A glutamine on one strand of the target, large ribosomal subunit protein bL21, reaches into this site and hydrogen-bonds to both backbone and side-chain atoms of a 93-residue helical minibinder. Every structure here is computed, and every effect on binding is judged from those models rather than measured.

Target sequence: MYAIFEDSGSQLKAEVGAVLTVDLRALPTGAKTVTFDRVLMVGGESGLKIGTPYVSGAVVTADVLEAEFKDRKVEMIKYKRRKGSRTKQGHRQRYMKVKVSAIQG

Starting binder: DDEDDEEAIEEIIFELVGLIRKIYQLLDELKGTKDKKVRKKIKRKIRKYIKKLLKVFRKFLKVLKKNKFKDKFTISLIKNFRKIIAQFKEINQ

Co-folded model of the target and the binder:
């Protein structure tokens, strides 16, 4: 089973066990999971649903792996692997890494 | 070979979903817009995205036909995308 969902204007593919980079968001105190309800498509053995634009009742649940906050100077990662790569990388961008634990649709 | 084709199919599905999402976003913008000049521009963008959606859908069908994908899930994908495209074409009339 997989889903295609929208996060802050971007489109992402989710599969159980996949590690995704998503926009940073505030989590409730002690929360270790995050949910995404702007699901555009759910596909797999359970069937197919394509949203108009969102699939009602569909949710992607993920475990938080890294709640990074790129606005701190210590967390700025400069990445210069080749010409044409980012000289302006992650500046003021906020993101977190999550691992998809469940897809409900 | 078969795994490469499956990844290509998934990428095409991802692109189709993205085009559909963009068209729905533009339709929503159209509902919220009263200025005739701005509405005309939005309608023109919708037409462009529908044309691109048709091109990508034809590519989808060619890849599926080449690889003889006829399982129940694939048939459902084709039916659902055709239905959505038909709805968008009616709007463009």
């Amino acid at each position: 089973m997989y889903a295609i969902f929208e996060d802050s204007g971007s489109q992402l593919k989710a599969e159980v066990g996949a590690v995704l980079t998503v926009d940073l968001r505030a989590l409730p105190t002690g929360a270790k999971t995050v949910t995404f309800d702007r699901v555009l498509m759910v596909g797999g053995e359970s069937g197919l649903k394509i949203g108009t634009p969102y699939v009602s009742g569909a949710v992607v649940t993920a475990d938080v792996l890294e709640a990074e906050f790129k606005d701190r100077k210590v967390e700025m990662i400069k990445y210069k692997r080749r010409k044409g790569s980012r000289t302006k990388q992650g500046h003021r961008q906020r993101y977190m890494k999550v691992k998809v634990s469940a897809i409900q649709g | 070979d078969d795994e490469d084709d499956e990844e290509a199919i998934e990428e095409i599905i991802f692109e189709l979903v993205g085009l559909i999402r963009k068209i729905y976003q533009l339709l929503d913008e159209l509902k919220g817009t009263k200025d005739k000049k701005v509405r005309k521009k939005i309608k023109r963008k919708i037409r462009k995205y529908i044309k691109k959606l048709l091109k990508v859908f034809r590519k989808f069908l060619k890849v599926l036909k080449k690889n003889k994908f006829k399982d129940k899930f694939t048939i459902s994908l084709i039916k659902n995308f055709r239905k959505i495209i038909a709805q968008f074409k009616e709007i463009n009339q």

The target offers a hydrophobic surface of Ile4, Leu40, Met41, Leu48 and Ile50, alongside that glutamine, Gln11, and the charged Glu6 and Lys13. The binder meets them with its first and third helices. Each variant is made from, and compared with, the reference, meaning the best design so far.

## Variant 1: Phe73 and Asn80

With alanine in place of Phe73 and glutamine in place of Asn80, does the binder retain less predicted affinity than the starting design?

Prediction: No, it holds more.

On helix 3, Ala73 keeps contact with target Leu48 but gives up Tyr2 and Gly43. Where Asn80 rested against target Leu48, the longer Gln80 hydrogen-bonds to the backbone of Leu48 and Ile50. Binder Leu77 also gains target Ile50, and binder Ile84 gains Thr52. The hydrogen bonds plausibly help, though neither swap is tested alone. Both carry forward.

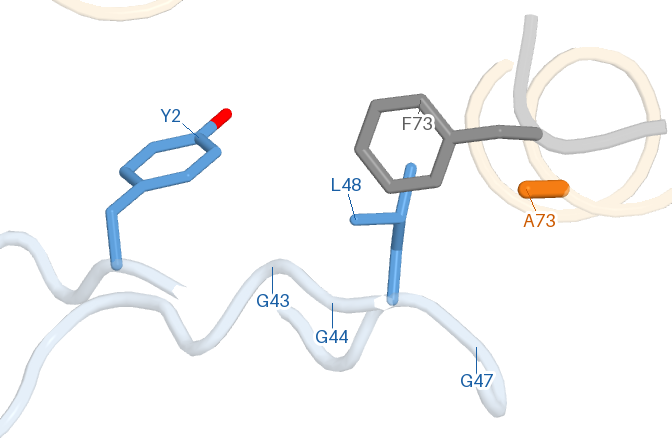
Alanine in place of Phe73 near target Tyr2, Gly43 and Leu48, with the old side chain gray, the new one orange and target residues blue. Dashes in these pictures mark polar contacts in a single prediction; the text counts only contacts that most of the models share.

## Variant 2: Phe14 and Gln80

If valine in place of Phe14 and isoleucine in place of Gln80 were the only differences from the reference, would modelled binding remain the same?

Prediction: No, it would decrease sharply.

Phe14, on helix 1, covers target Ile4, Gln11, Leu12 and Lys13. Valine has less reach, and isoleucine cannot make Gln80's side-chain hydrogen bonds. Either loss could matter, but the variant has no reliable modelled placement to inspect.

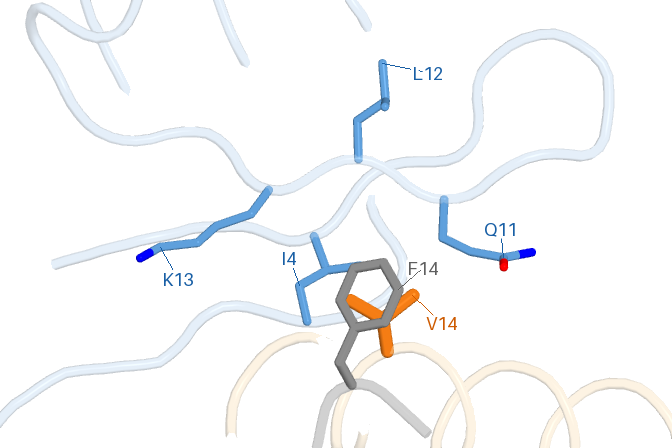
Valine in place of Phe14, with target Ile4, Gln11, Leu12 and Lys13.

## Variant 3: Arg21 and Tyr24

Do serine in place of Arg21 and phenylalanine in place of Tyr24 give better predicted affinity than the reference has?

Prediction: No, much poorer affinity.

On helix 1, Arg21 forms a salt bridge with target Glu6, hydrogen-bonds to Gln11 and lies against Leu40. Serine only grazes target Leu40 and Pro53, and binder Gln25 and Ile84 lose Glu6 and Thr52 respectively. Phe24 keeps tyrosine's contacts with target Thr52 and Pro53, so suspicion falls mainly on serine.

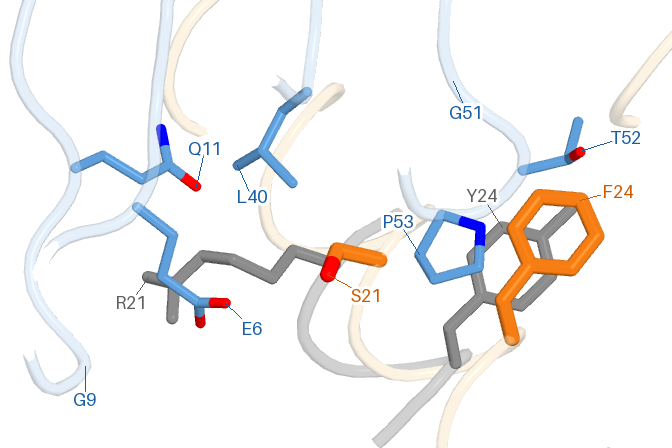
Serine in place of Arg21 and phenylalanine in place of Tyr24, with target Glu6, Leu40 and Pro53.

## Variant 4: Glu10 and Tyr24

How do methionine in place of Glu10 and glutamine in place of Tyr24 affect computed affinity?

Prediction: Affinity decreases greatly.

Methionine cannot replace Glu10's salt bridge from helix 1 to target Lys13, and glutamine removes the ring lying against the target's Thr52 and Pro53 loop. The binder's position becomes uncertain, so both explanations remain inferences.

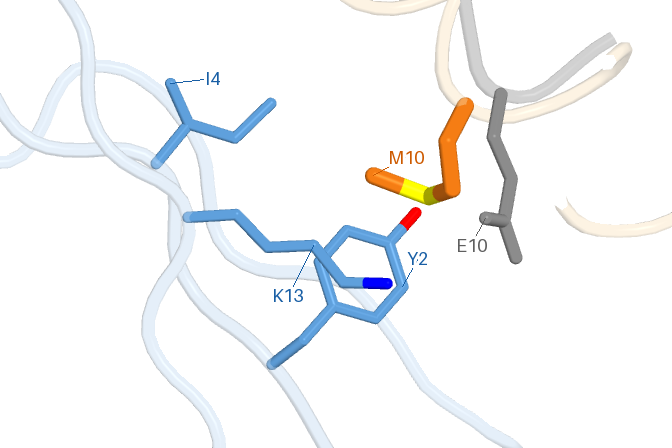
Methionine in place of Glu10, with target Tyr2, Ile4 and Lys13.

## Variant 5: Glu10 and Ile91

Gain, loss or no change in expected binding from aspartate in place of Glu10 and leucine in place of Ile91?

Prediction: Essentially no change.

Although shorter, aspartate still makes the salt bridge with target Lys13, suggesting that charge matters more than length here. Binder position 91, on helix 3, has no lasting target contact with either side chain. Neither swap is kept.

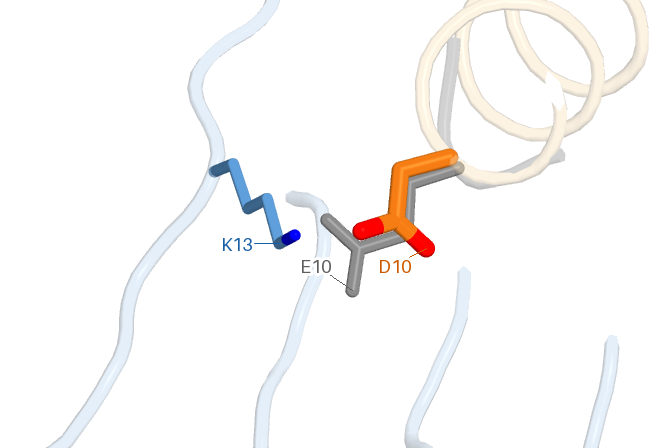
Aspartate in place of Glu10, with target Lys13.

## Variant 6: Phe14 and Ala73

Do tyrosine in place of Phe14 and isoleucine in place of Ala73 improve complementarity at the modelled interface?

Prediction: No, binding worsens severely.

Tyrosine adds a hydroxyl to the ring lying on target Ile4 and Leu12, and burying one without a partner is costly. Isoleucine adds branched bulk beside target Leu48. With no dependable bound arrangement, contacts cannot tell us which matters.

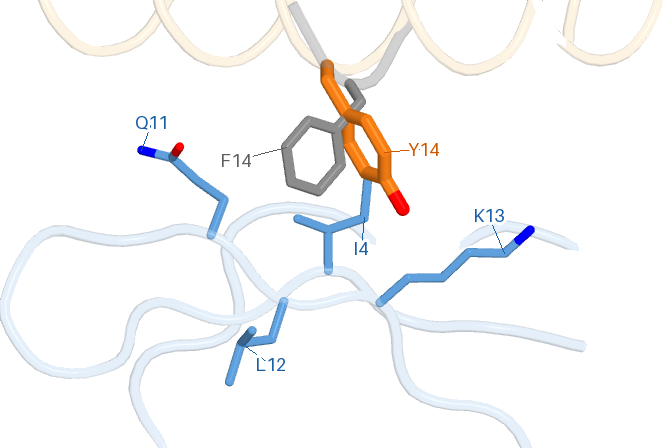
Tyrosine in place of Phe14, with target Ile4, Gln11, Leu12 and Lys13.

## Variant 7: Arg21 and Tyr24

With alanine in place of Arg21 and phenylalanine in place of Tyr24, does the binder retain less predicted affinity than the reference?

Prediction: Yes, it retains less.

Ala21 loses arginine's polar links to target Glu6 and Gln11 but still packs against Leu40, while Phe24 keeps the loop contacts. The drop is milder than in variant 3, which differs only by having serine here. Alanine's nonpolar methyl and stronger preference for helices may explain the difference.

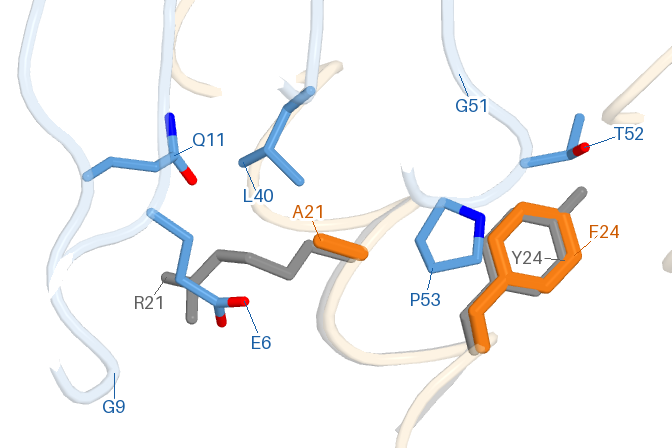
Alanine in place of Arg21 and phenylalanine in place of Tyr24, with target Glu6, Leu40 and Pro53.

## Variant 8: Ile20 and Tyr24

If lysine in place of Ile20 and methionine in place of Tyr24 were the only changes, would modelled binding remain the same?

Prediction: No, it would fall steeply.

Ile20, on helix 1, only brushes target Ile50, whereas lysine packs against it and hydrogen-bonds to the Gly51 backbone. Binder Ala73 also gains target Gly47. But Met24 scarcely reaches the loop that tyrosine covered, Gln80 loses its backbone hydrogen bonds, and Ile84 leaves target Ile50. The new contacts apparently cannot repay those losses.

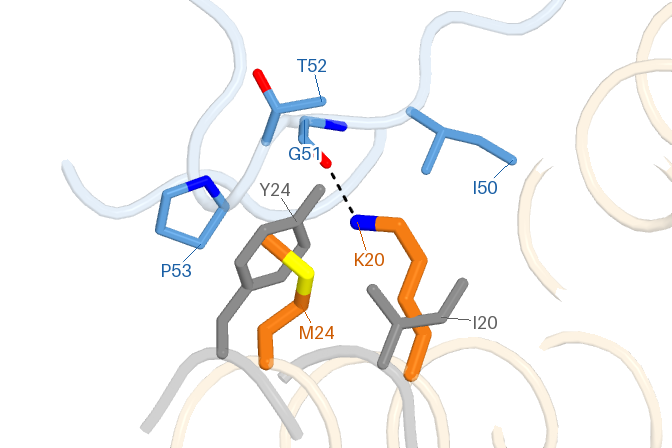
Lysine in place of Ile20 and methionine in place of Tyr24, with target Ile50 through Pro53.

## Variant 9: Arg21 and Ala73

Do tyrosine in place of Arg21 and serine in place of Ala73 give better predicted affinity?

Prediction: No, about equal affinity.

Tyr21 hydrogen-bonds to target Glu6 and Tyr54 and lies against Leu40 and Pro53. That may offset losing arginine's salt bridge and binder Gln25's bond to Glu6. Ser73 trades target Leu48 for a glancing contact with Gly47. The reference stands.

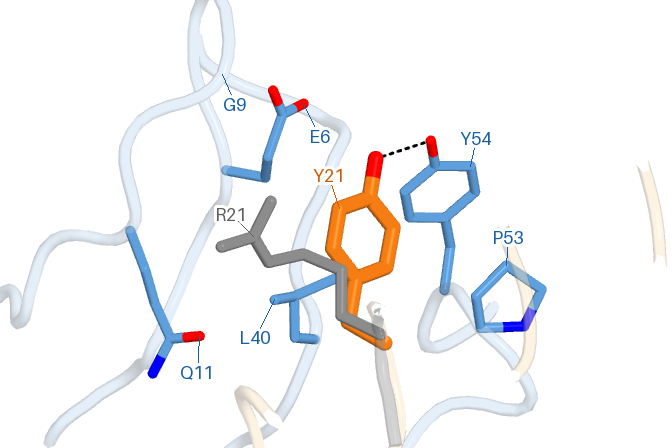
Tyrosine in place of Arg21, with target Glu6, Leu40, Pro53 and Tyr54.

## Variant 10: Val17 and Gln80

What do glutamine in place of Val17 and glycine in place of Gln80 do to computed affinity?

Prediction: Affinity drops a long way.

Val17, on helix 1, sits among target Ile4, Leu40 and Met41, an unpromising home for a polar amide. Glycine removes Gln80's hydrogen-bonding side chain and may loosen helix 3. No trustworthy complex emerges to confirm either explanation.

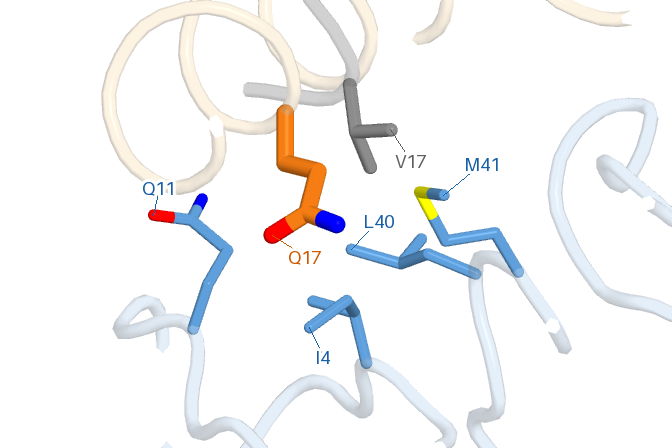
Glutamine in place of Val17, with target Ile4, Leu40 and Met41.

## Variant 11: Arg21 and Leu77

Gain, loss or no change in expected binding from alanine in place of both Arg21 and Leu77?

Prediction: No appreciable change.

Ala21 keeps only target Leu40, and Ala77, on helix 3, keeps target Leu48 but loses Ile50. Binder Ile13, Phe14 and Gln25 also lose target Met41, Leu12 and Glu6 respectively. These losses do not explain a tie, though Ala77 might offset a cost at position 21. The reference is unchanged.

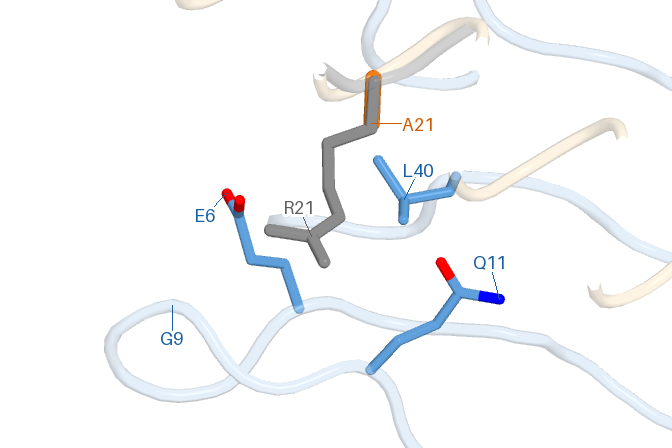
Alanine in place of Arg21, with target Glu6, Gln11 and Leu40.

## Variant 12: Arg21 and Leu77

Do glutamate in place of Arg21 and phenylalanine in place of Leu77 improve the modelled fit?

Prediction: No, binding becomes far worse.

Glutamate puts a negative charge where arginine paired with target Glu6, and phenylalanine may crowd target Leu48 and Ile50. Repulsion and crowding are both plausible, but the binder cannot be placed with confidence.

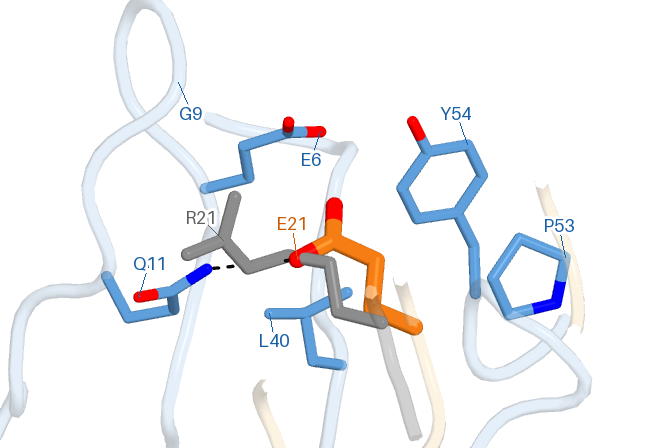
Glutamate in place of Arg21, with target Glu6, Gln11 and Leu40.

## Variant 13: Phe14 and Phe81

With tryptophan in place of Phe14 and leucine in place of Phe81, does the binder retain less predicted affinity?

Prediction: No, it holds more.

Trp14 preserves the contacts with target Ile4, Gln11, Leu12 and Lys13, including the backbone hydrogen bond to Gln11. On helix 3, Leu81 only skims target Ile50, where phenylalanine packed. Tryptophan's broader ring may cover its patch better, but the credit cannot be divided. Both swaps enter the reference.

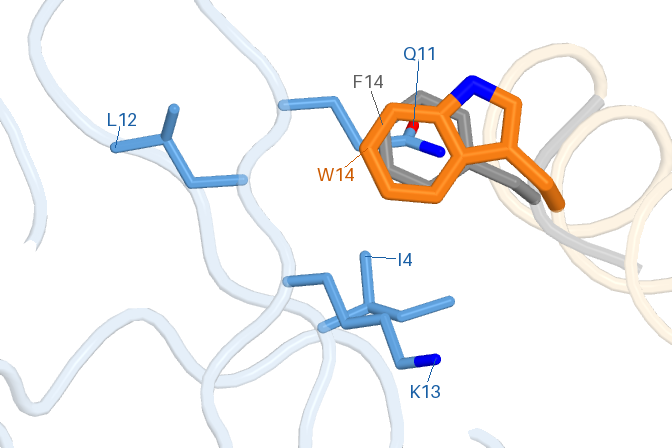
Tryptophan in place of Phe14, with target Ile4, Gln11, Leu12 and Lys13.

## Variant 14: Ile13 and Tyr24

If valine in place of Ile13 and phenylalanine in place of Tyr24 were the only differences from this reference, would modelled binding remain the same?

Prediction: No, it would decrease greatly.

In the reference, Ile13 on helix 1 lightly touches target Tyr2, Met41 and Leu48, while Tyr24 rests on Thr52 and Pro53. The variant finds no convincing placement. Valine is shorter and less suited to helices, but these contacts hardly explain so large a loss.

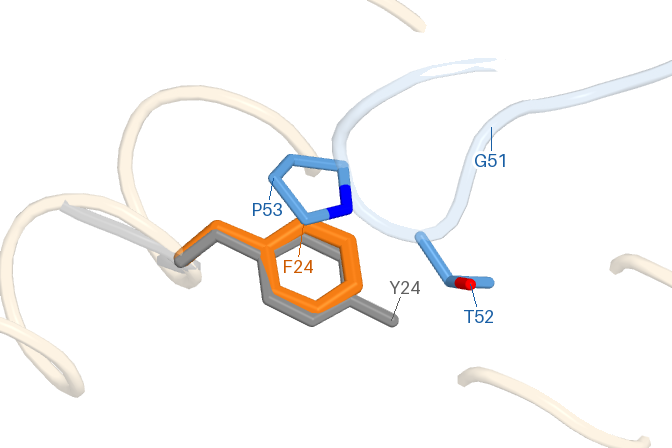
Phenylalanine in place of Tyr24, laid onto the earlier design's pose, with target Gly51, Thr52 and Pro53.

## Variant 15: Asp5 and Leu77

Does alanine in place of both Asp5 and Leu77 give better predicted affinity than the reference has?

Prediction: Yes, better affinity.

Binder position 5, early in helix 1, has no persistent target contact either way. Ala77 keeps target Leu48 and releases Ile50, against which binder Leu81 now packs. A smaller side chain may let helix 3 settle, although Ala5 could contribute through the fold. Both swaps carry forward.

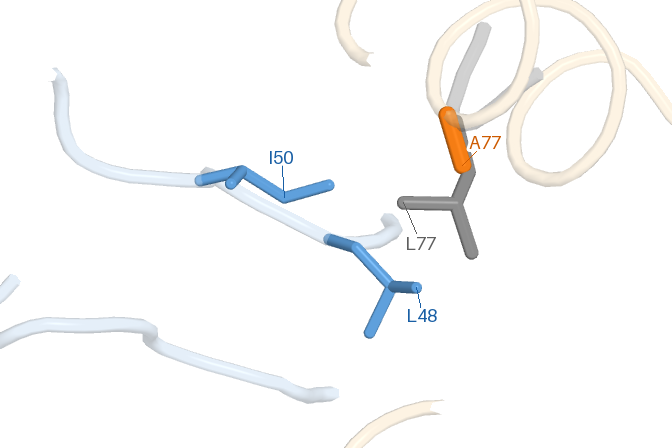
Alanine in place of Leu77, with target Leu48 and Ile50.

## Variant 16: Lys52 and Lys79

How does arginine in place of both Lys52 and Lys79 affect computed affinity?

Prediction: No discernible effect.

These binder positions, on helices 2 and 3, keep their positive charge and make no sustained target contact before or after, which probably explains the tie. Neither swap is retained.

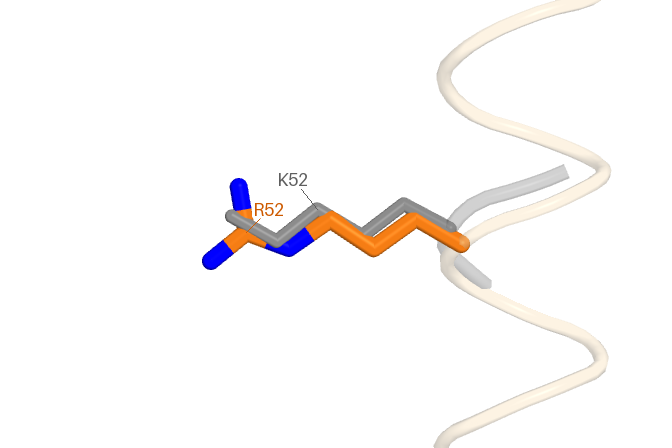
Arginine in place of Lys52, with no target residue close enough to draw.

## Variant 17: Leu81 and Ile84

Gain, loss or no change in expected binding from tryptophan in place of Leu81 and asparagine in place of Ile84?

Prediction: A large loss.

Both original side chains lie against target Ile50, and Ile84 also meets Thr52. Tryptophan may be too bulky and asparagine too polar for this patch, though the resulting complex is too uncertain to show it.

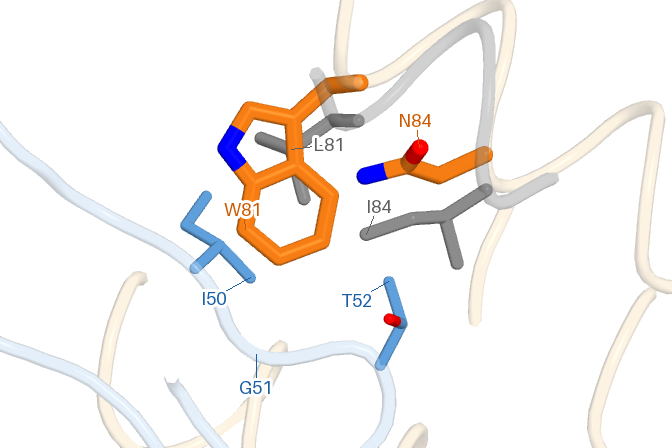
Tryptophan in place of Leu81 and asparagine in place of Ile84, laid onto the earlier design's pose, with target Ile50 and Thr52.

## Variant 18: Tyr24 and Glu29

Do phenylalanine in place of Tyr24 and methionine in place of Glu29 improve modelled complementarity?

Prediction: No, binding is about unchanged.

Phe24 still covers target Thr52 and Pro53, while position 29 on helix 1 makes no steady contact either way. Tyrosine's hydroxyl thus seems dispensable, pointing to the accompanying swaps in variants 3, 7 and 14. Neither swap is kept.

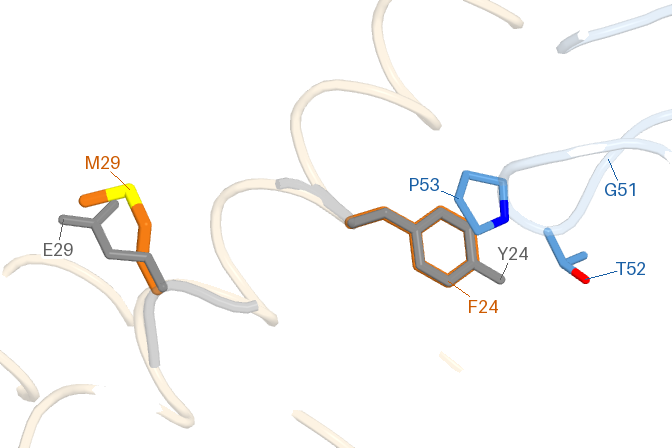
Phenylalanine in place of Tyr24 and methionine in place of Glu29, with target Thr52 and Pro53.

## What the target asks of a binder

The best design overall is variant 15, predicted to bind far better than the start. It carries Ala5, Trp14, Ala73, Ala77, Gln80 and Leu81.

Final binder: DDEDAEEAIEEIIWELVGLIRKIYQLLDELKGTKDKKVRKKIKRKIRKYIKKLLKVFRKFLKVLKKNKFKDKATISAIKQLRKIIAQFKEINQ

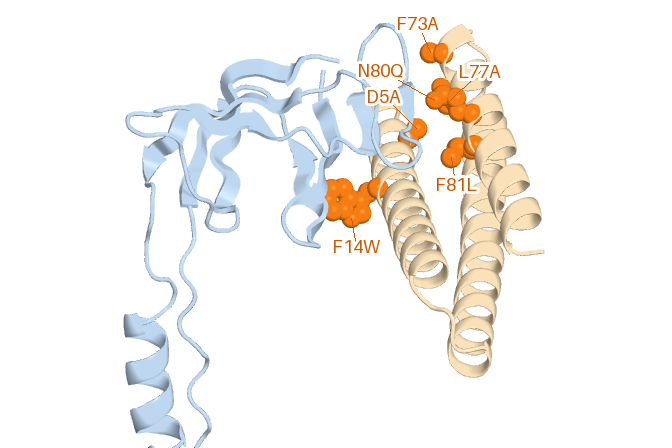
The final complex, with the target pale blue, the binder pale orange and side chains that differ from the start as orange spheres.

Because the swaps come in pairs, preferences at single positions are inferences. On binder helix 1, the predictions favor an acid at 10 for target Lys13, tryptophan or phenylalanine at 14 over Ile4 and Gln11, and a compact hydrophobe at 17 against Leu40 and Met41. Position 21 suits arginine or tyrosine, which reach both target Glu6 and Leu40, although alanine is tolerated alongside Ala77. Position 24 suits an aromatic ring against target Thr52 and Pro53.

On helix 3, they favor small residues at 73 and 77, glutamine at 80 to hydrogen-bond with the target backbone, and moderately sized hydrophobes at 81 and 84 around target Ile50. They argue against serine or an acid at 21, valine at 13, valine or tyrosine at 14, polar amides at 17 or 84, very bulky residues at 77 or 81, and new contacts bought at the expense of Gln80's hydrogen bonds.